Designing a minibinder against a GIY-YIG domain-containing protein

The target is a GIY-YIG domain-containing protein from Alteromonadaceae, and the sequence used may be just one domain of it.

Target sequence: MNQKNSDKPWFIYLIKNKLNQLYCGITVDVQRRFFEHASNSPKCAKALKGKGPLLLVFCARIGNQSEALKLERWLKKQTRQYKNKLVAGMLVLPVEHELLGSQAIQENTNLKITPQ

The starting binder is a helical minibinder of 72 residues: MSKEELLEETIKVFEEMLEVAKKISPEEEKETRKDLELFKKRGSKAGESQLARTLNVNRKFLEKLKEKAAAQ

The site on the target has a helical part, which includes Trp74, Gln81, Tyr82 and Lys85, and a loop running from Gly89 to Leu99. The loop offers both nonpolar side chains and backbone groups that can form hydrogen bonds. The binder meets this surface mainly with helices 2 and 3. All structures and effects on binding described here are computed, and none is measured. Each mutant is made from the best design so far, called the reference, and compared with it.

1. Thr54Leu/Val57Gln, both in helix 3, is predicted to stabilize the complex. Binder Thr54 hydrogen bonds to the backbone of target Gly89, whereas Leu54 lies against target Met90 and Leu91. Binder Gln57 keeps valine's contact with target Gly89 but loses Met90. Added nonpolar contact may outweigh the lost bond, though neither edit is tested alone. This mutant becomes the reference.

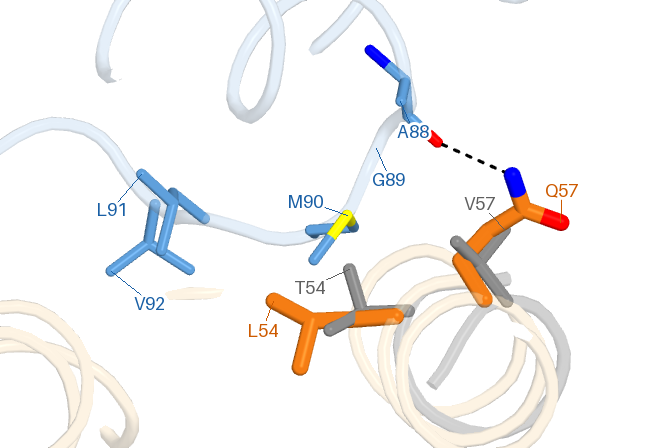
Thr54Leu/Val57Gln beside target Gly89, Met90 and Leu91, with old side chains in gray, new ones in orange and target residues in blue. Throughout, dashed lines are the polar contacts of just the one model drawn; the text counts only contacts that most of the models share.

2. Arg42Ile/Gln50Ala is predicted to destabilize the complex greatly. In helix 2, Ile42 still touches target Pro94 but cannot make arginine's hydrogen bond to its backbone. In helix 3, Ala50 only rests against target His97, where glutamine makes a hydrogen bond and also reaches Leu99. Binder Asn58 loses its hold on target Met90 too, so the combined losses may loosen the grip along the loop.

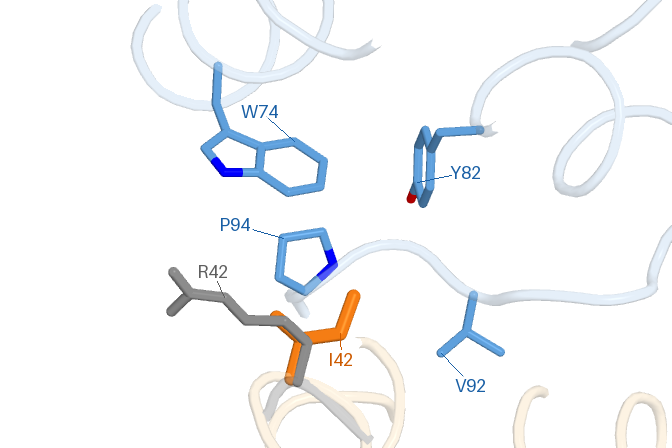
Arg42Ile near target Trp74, Tyr82, Val92 and Pro94, with the old binder laid onto the new pose.

3. For Arg42Ile/Phe61Met, the prediction is a less stable complex. Binder Ile42 gives up the backbone bond to target Pro94 and adds contact with Val92. In helix 3, Met61 meets target Met90 as phenylalanine does. The new packing may not repay the lost bond in this setting.

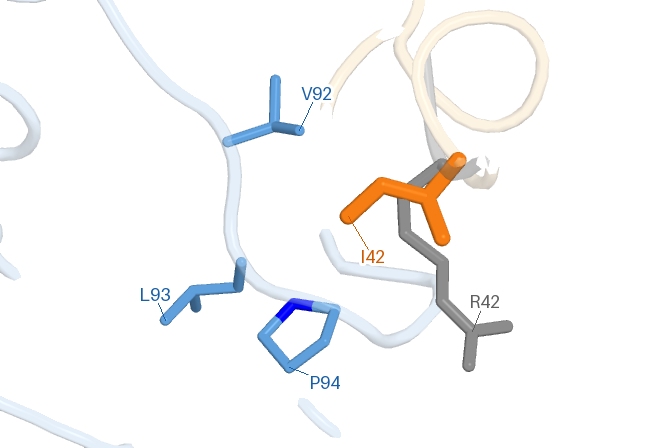
Arg42Ile beside target Val92, Leu93 and Pro94.

4. Phe14Lys/Asn58Phe is predicted to be strongly destabilizing. The mutant cannot be placed reliably on the target, so only the old contacts offer clues. Binder Phe14, in helix 1, grazes target Met90 and Leu91, a nonpolar setting that probably suits a charge poorly. Binder Asn58, in helix 3, hydrogen bonds to the backbone of target Met90, which a phenyl ring cannot do.

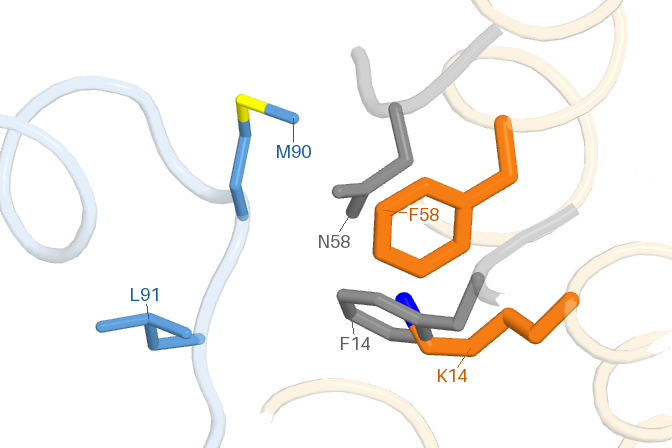
Phe14Lys/Asn58Phe near target Met90 and Leu91.

5. A large destabilization is predicted for Glu31Arg/Gln50Trp, and its binding pose is uncertain. In the reference, Glu31 of helix 2 forms a salt bridge with target Lys85, and arginine would bring like charges together. Tryptophan at binder position 50 may also be too bulky for glutamine's place beside target His97 and Leu99.

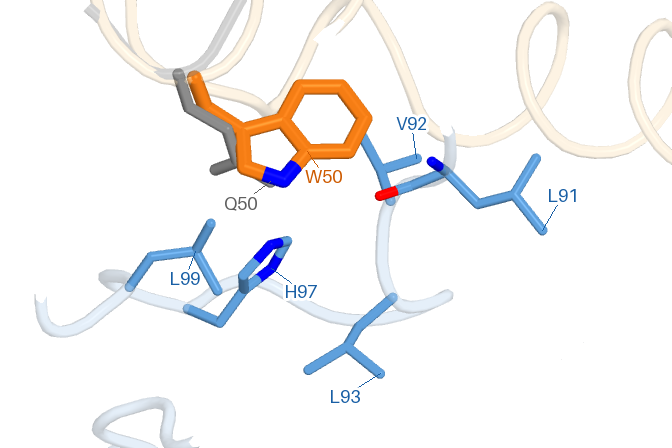
Gln50Trp near target Val92, His97 and Leu99, with the mutant laid onto the reference pose.

6. Arg53Met/Asn58Phe is predicted to destabilize the complex severely, leaving no dependable pose. Binder Arg53, in helix 3, only brushes target Val87, Ala88 and Gly89. Both mutants carrying Phe58 fare badly, which suggests that asparagine's small size and its bond to the target Met90 backbone matter, although each has a second edit.

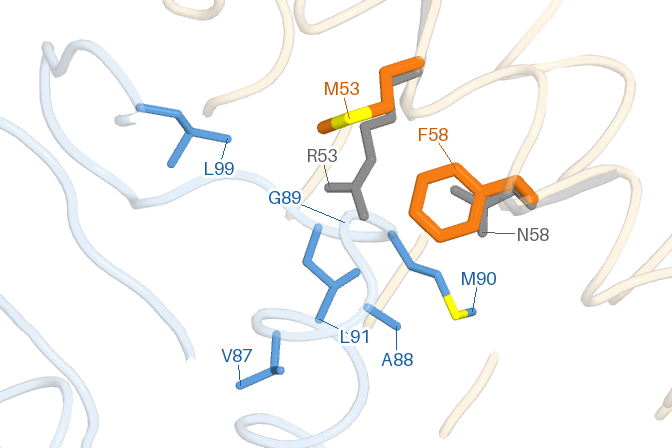
Arg53Met/Asn58Phe near target Ala88, Gly89 and Met90, with the mutant laid onto the reference pose.

7. With Leu38Met/Arg42Ile/Phe61Met, the complex is predicted to lose stability. In helix 2, Leu38 skims target Tyr82 and Val92, while the longer Met38 reaches target Trp74. The other two edits give the same contacts as in mutant 3, including loss of the bond to target Pro94. Adding Met38 is not enough to lift that pair above the reference.

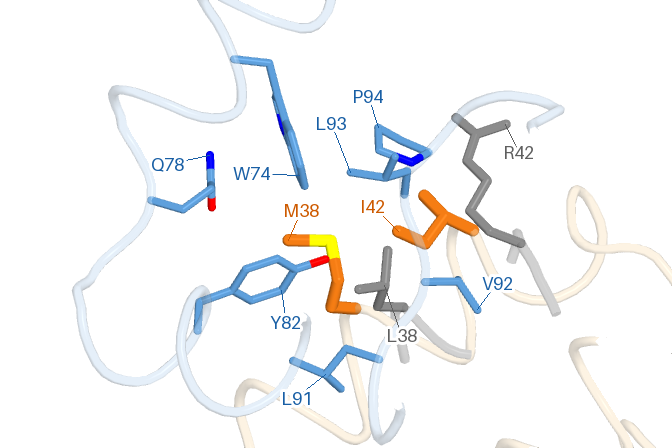
Leu38Met/Arg42Ile among target Trp74, Tyr82, Val92 and Pro94.

8. Arg42Ile/Arg53Tyr/Gln57Val is predicted to destabilize the complex. Binder Ile42 again trades a backbone bond for contact with target Val92, and Val57 sits against target Met90 instead of Gly89. Binder Tyr53 stays at the fringe, near target Ala88 and Gly89, so its ring appears to add little.

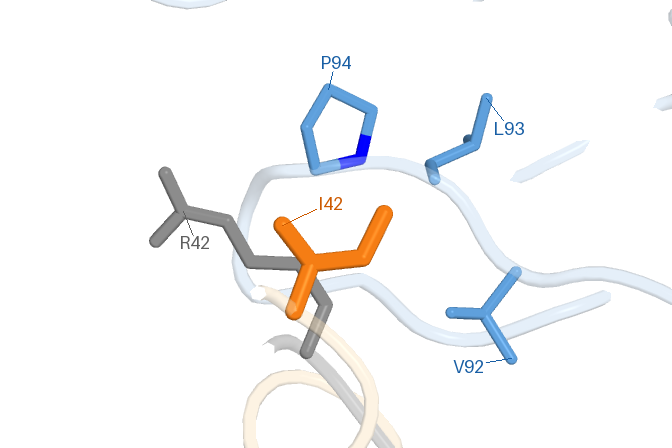
Arg42Ile with target Val92, Leu93 and Pro94.

9. Phe14Leu/Lys34Ile/Lys45Thr brings a steep fall in predicted stability. Binder position 34, in helix 2, has no lasting target contact before or after, and Leu14 loses phenylalanine's faint touch on target Met90 and Leu91. At the end of helix 2, Thr45 keeps lysine's contact with target Glu96 but loses Val95. These small changes do not explain so large an effect.

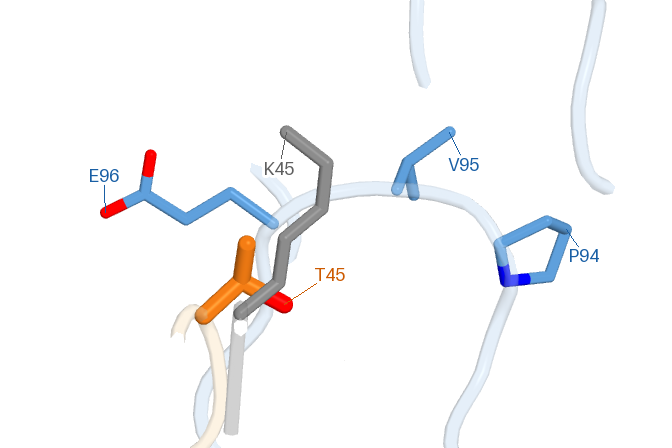
Lys45Thr beside target Pro94, Val95 and Glu96.

10. Arg42Trp/Gly43Leu/Gln57Thr is predicted to destabilize the complex greatly. Binder Trp42 spreads across target Trp74, Tyr82, Val92, Leu93 and Pro94, but lacks arginine's backbone bond. Its neighbor Leu43 finds no steady partner on the target, and Thr57 keeps the contact with target Gly89. More contact is evidently no guarantee of improvement. Two bulky neighbors may strain the fit, but the contacts leave the cause open.

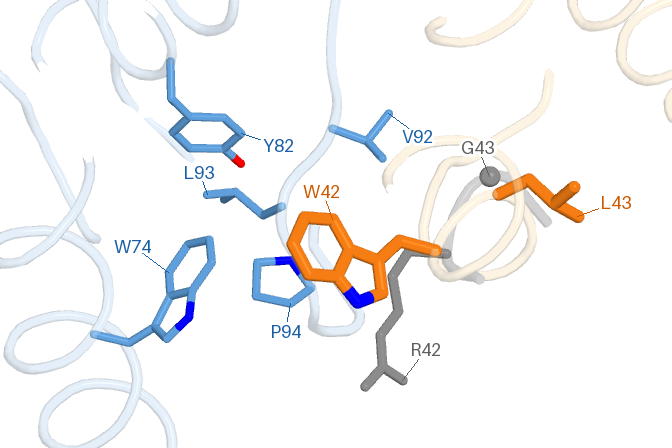
Arg42Trp/Gly43Leu near target Trp74, Tyr82, Val92 and Pro94.

11. Asp35Asn/Phe61Met is expected to leave the complex much less stable, and no trustworthy pose emerges. Binder Asp35, in helix 2, forms a salt bridge with target Lys85 and touches Leu91. Asparagine has nearly the same shape but no charge. Since binder Met61 keeps its contact in mutants 3 and 7, the lost charge is the likelier cause.

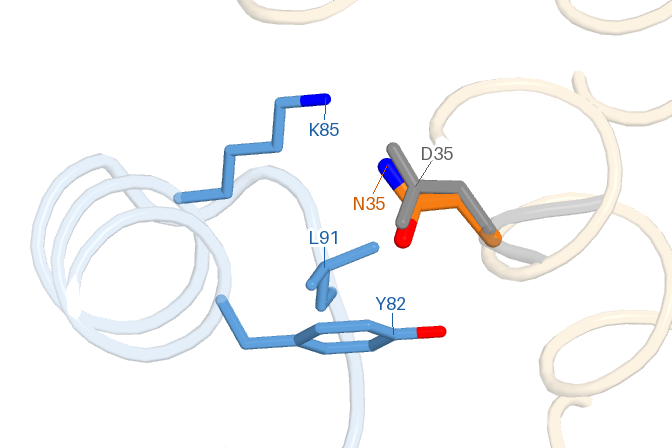
Asp35Asn near target Tyr82, Lys85 and Leu91, with the mutant laid onto the reference pose.

12. Lys34Glu/Lys45Arg/Leu54Thr is predicted to be strongly destabilizing. Binder Thr54 regains its bond to the backbone of target Gly89 and touches Met90, but loses Leu91. Binder Arg45 keeps target Glu96 and loses Val95, while Glu34 makes no steady contact. Reduced nonpolar packing may contribute, though the three edits cannot be separated.

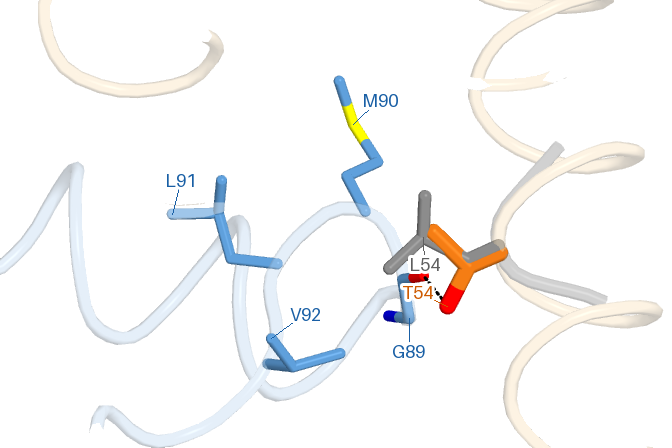
Leu54Thr beside target Gly89, Met90 and Leu91.

13. For Asp35Gly/Lys45Leu/Asn58Glu, a large destabilization is predicted, with the pose unresolved. Binder Gly35 cannot form the salt bridge to target Lys85, and glycine tends to weaken helices. Leu45 removes a positive charge near target Glu96, and Glu58, once ionized, cannot donate a hydrogen bond to the target Met90 backbone. Any of these could contribute.

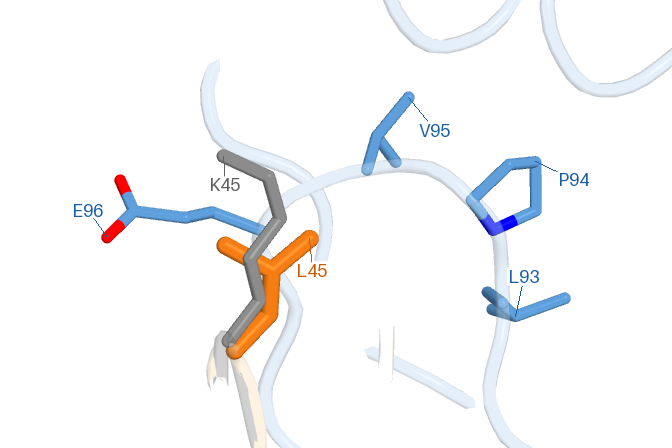
Lys45Leu near target Pro94, Val95 and Glu96, with the mutant laid onto the reference pose.

14. Arg42Ile/Leu54Ser/Gln57Val is predicted to stabilize the complex. Binder Ile42 now reaches target Trp74 as well as Val92 and Pro94. Ser54 hydrogen bonds to the backbone of target Met90, and Val57 covers target Gly89 and Met90. Binder Gln50 also gains a bond to the backbone of target Leu93. Mutant 8 shares Ile42 and Val57, so the difference lies in having Ser54, keeping Arg53, or both. A small polar side chain may let helix 3 settle better against the loop. This mutant replaces mutant 1 as the reference.

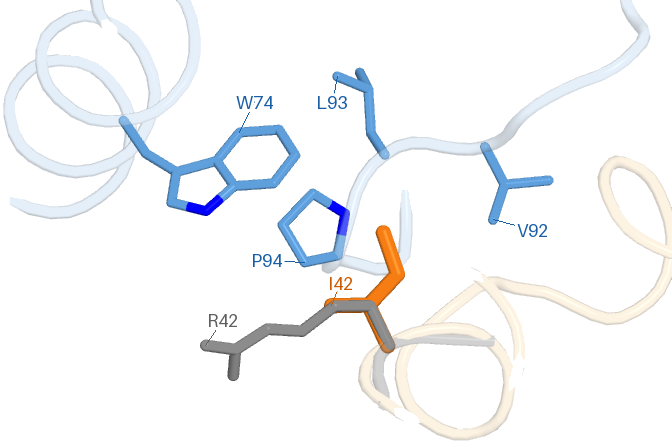
Arg42Ile near target Trp74, Val92 and Pro94, with the old binder laid onto the new pose.

15. With Leu38Met/Gln50Ala/Phe61Met, the complex is predicted to gain stability. Binder Met38 keeps target Tyr82 and adds Leu91, while Met61 stays on target Met90. Ala50 still touches target His97 but gives up glutamine's hydrogen bonds to it and to the Leu93 and Val95 backbone. Meanwhile, binder Glu31 and Asp35 gain hydrogen bonds to target Gln81, so a better seated helix 2 may offset that loss. All three edits appear earlier in destabilized mutants, which suggests that their value depends on the surrounding residues. They are carried into the new reference.

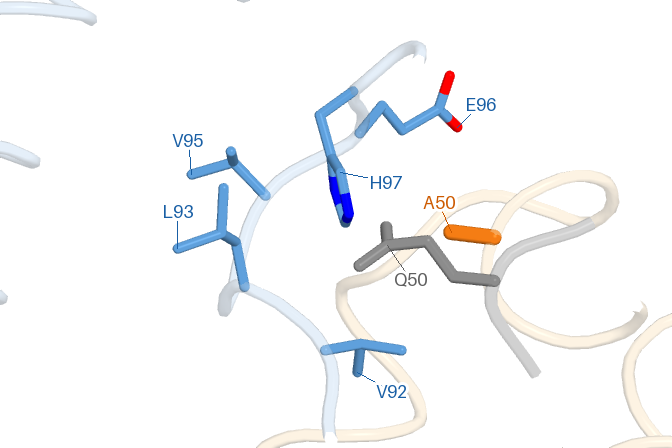
Gln50Ala beside target Val92, Leu93, Val95 and His97.

16. Glu31Ser/Ala50Asn/Val57Tyr is predicted to destabilize the complex. Binder Ser31 hydrogen bonds to target Lys85 but loses the salt bridge and the contacts with target Gln81. Asn50 adds hydrogen bonds to target His97, and Tyr57 extends to target Ala88. These gains may not cover the weakening along helix 2, where Asp35 also loses its bond to target Gln81, and Met38 and Phe39 come away from target Leu91.

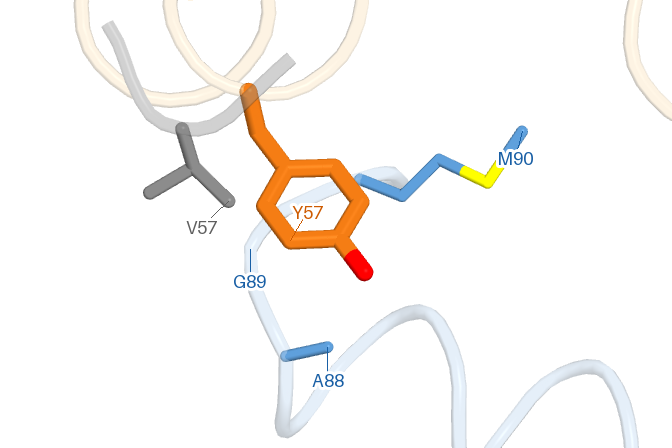
Val57Tyr beside target Ala88, Gly89 and Met90.

17. Val57Tyr/Met61Phe lowers the predicted stability of the complex. Binder Tyr57 again adds target Ala88, and Phe61 keeps target Met90. Farther off, binder Glu31 loses its bond to target Gln81 and its packing against Gln81 and Lys85. Both Tyr57 mutants lose contacts there, hinting that the large ring shifts the binder, though neither isolates it.

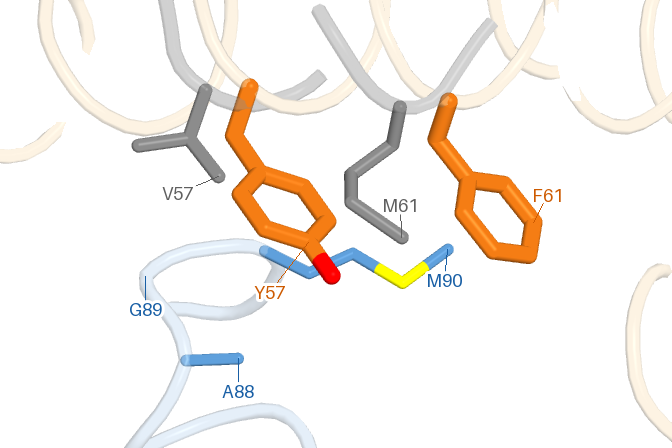
Val57Tyr/Met61Phe beside target Ala88, Gly89 and Met90.

The best design overall is mutant 15, predicted to form a far more stable complex than the starting binder. Its net edits are Leu38Met/Arg42Ile/Gln50Ala/Thr54Ser/Phe61Met, with position 57 back at its original valine.

Final sequence: MSKEELLEETIKVFEEMLEVAKKISPEEEKETRKDLEMFKKIGSKAGESALARSLNVNRKMLEKLKEKAAAQ

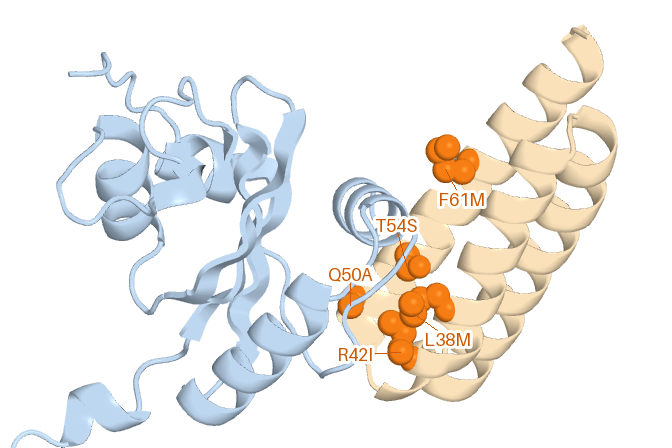
The whole final complex, with the target in pale blue, the binder in pale orange and side chains that differ from the start as orange spheres.

Against this target, the predictions favor acidic side chains at binder positions 31 and 35, paired with target Lys85 and close to Gln81. Farther along helix 2, they favor medium-sized nonpolar residues: Met38 against target Tyr82 and Leu91, and Ile42 against target Trp74, Tyr82 and Pro94. Binder Phe14 and Phe39 help cover target Leu91, and Lys45 lies on target Pro94 while its backbone bonds to that of target Glu96.

On helix 3, the predictions favor small polar residues, Ser54 and Asn58, that bond to the backbone of target Met90, with nonpolar Val57 and Met61 packed around that residue. Alanine suffices at binder position 50 in this combination. They disfavor mutants that remove either acidic anchor, replace binder Phe14, Lys45 or Asn58, or put large aromatic rings at positions 42, 50, 53 or 57. Because every mutant combines edits, these preferences are best read as a set whose parts depend on one another.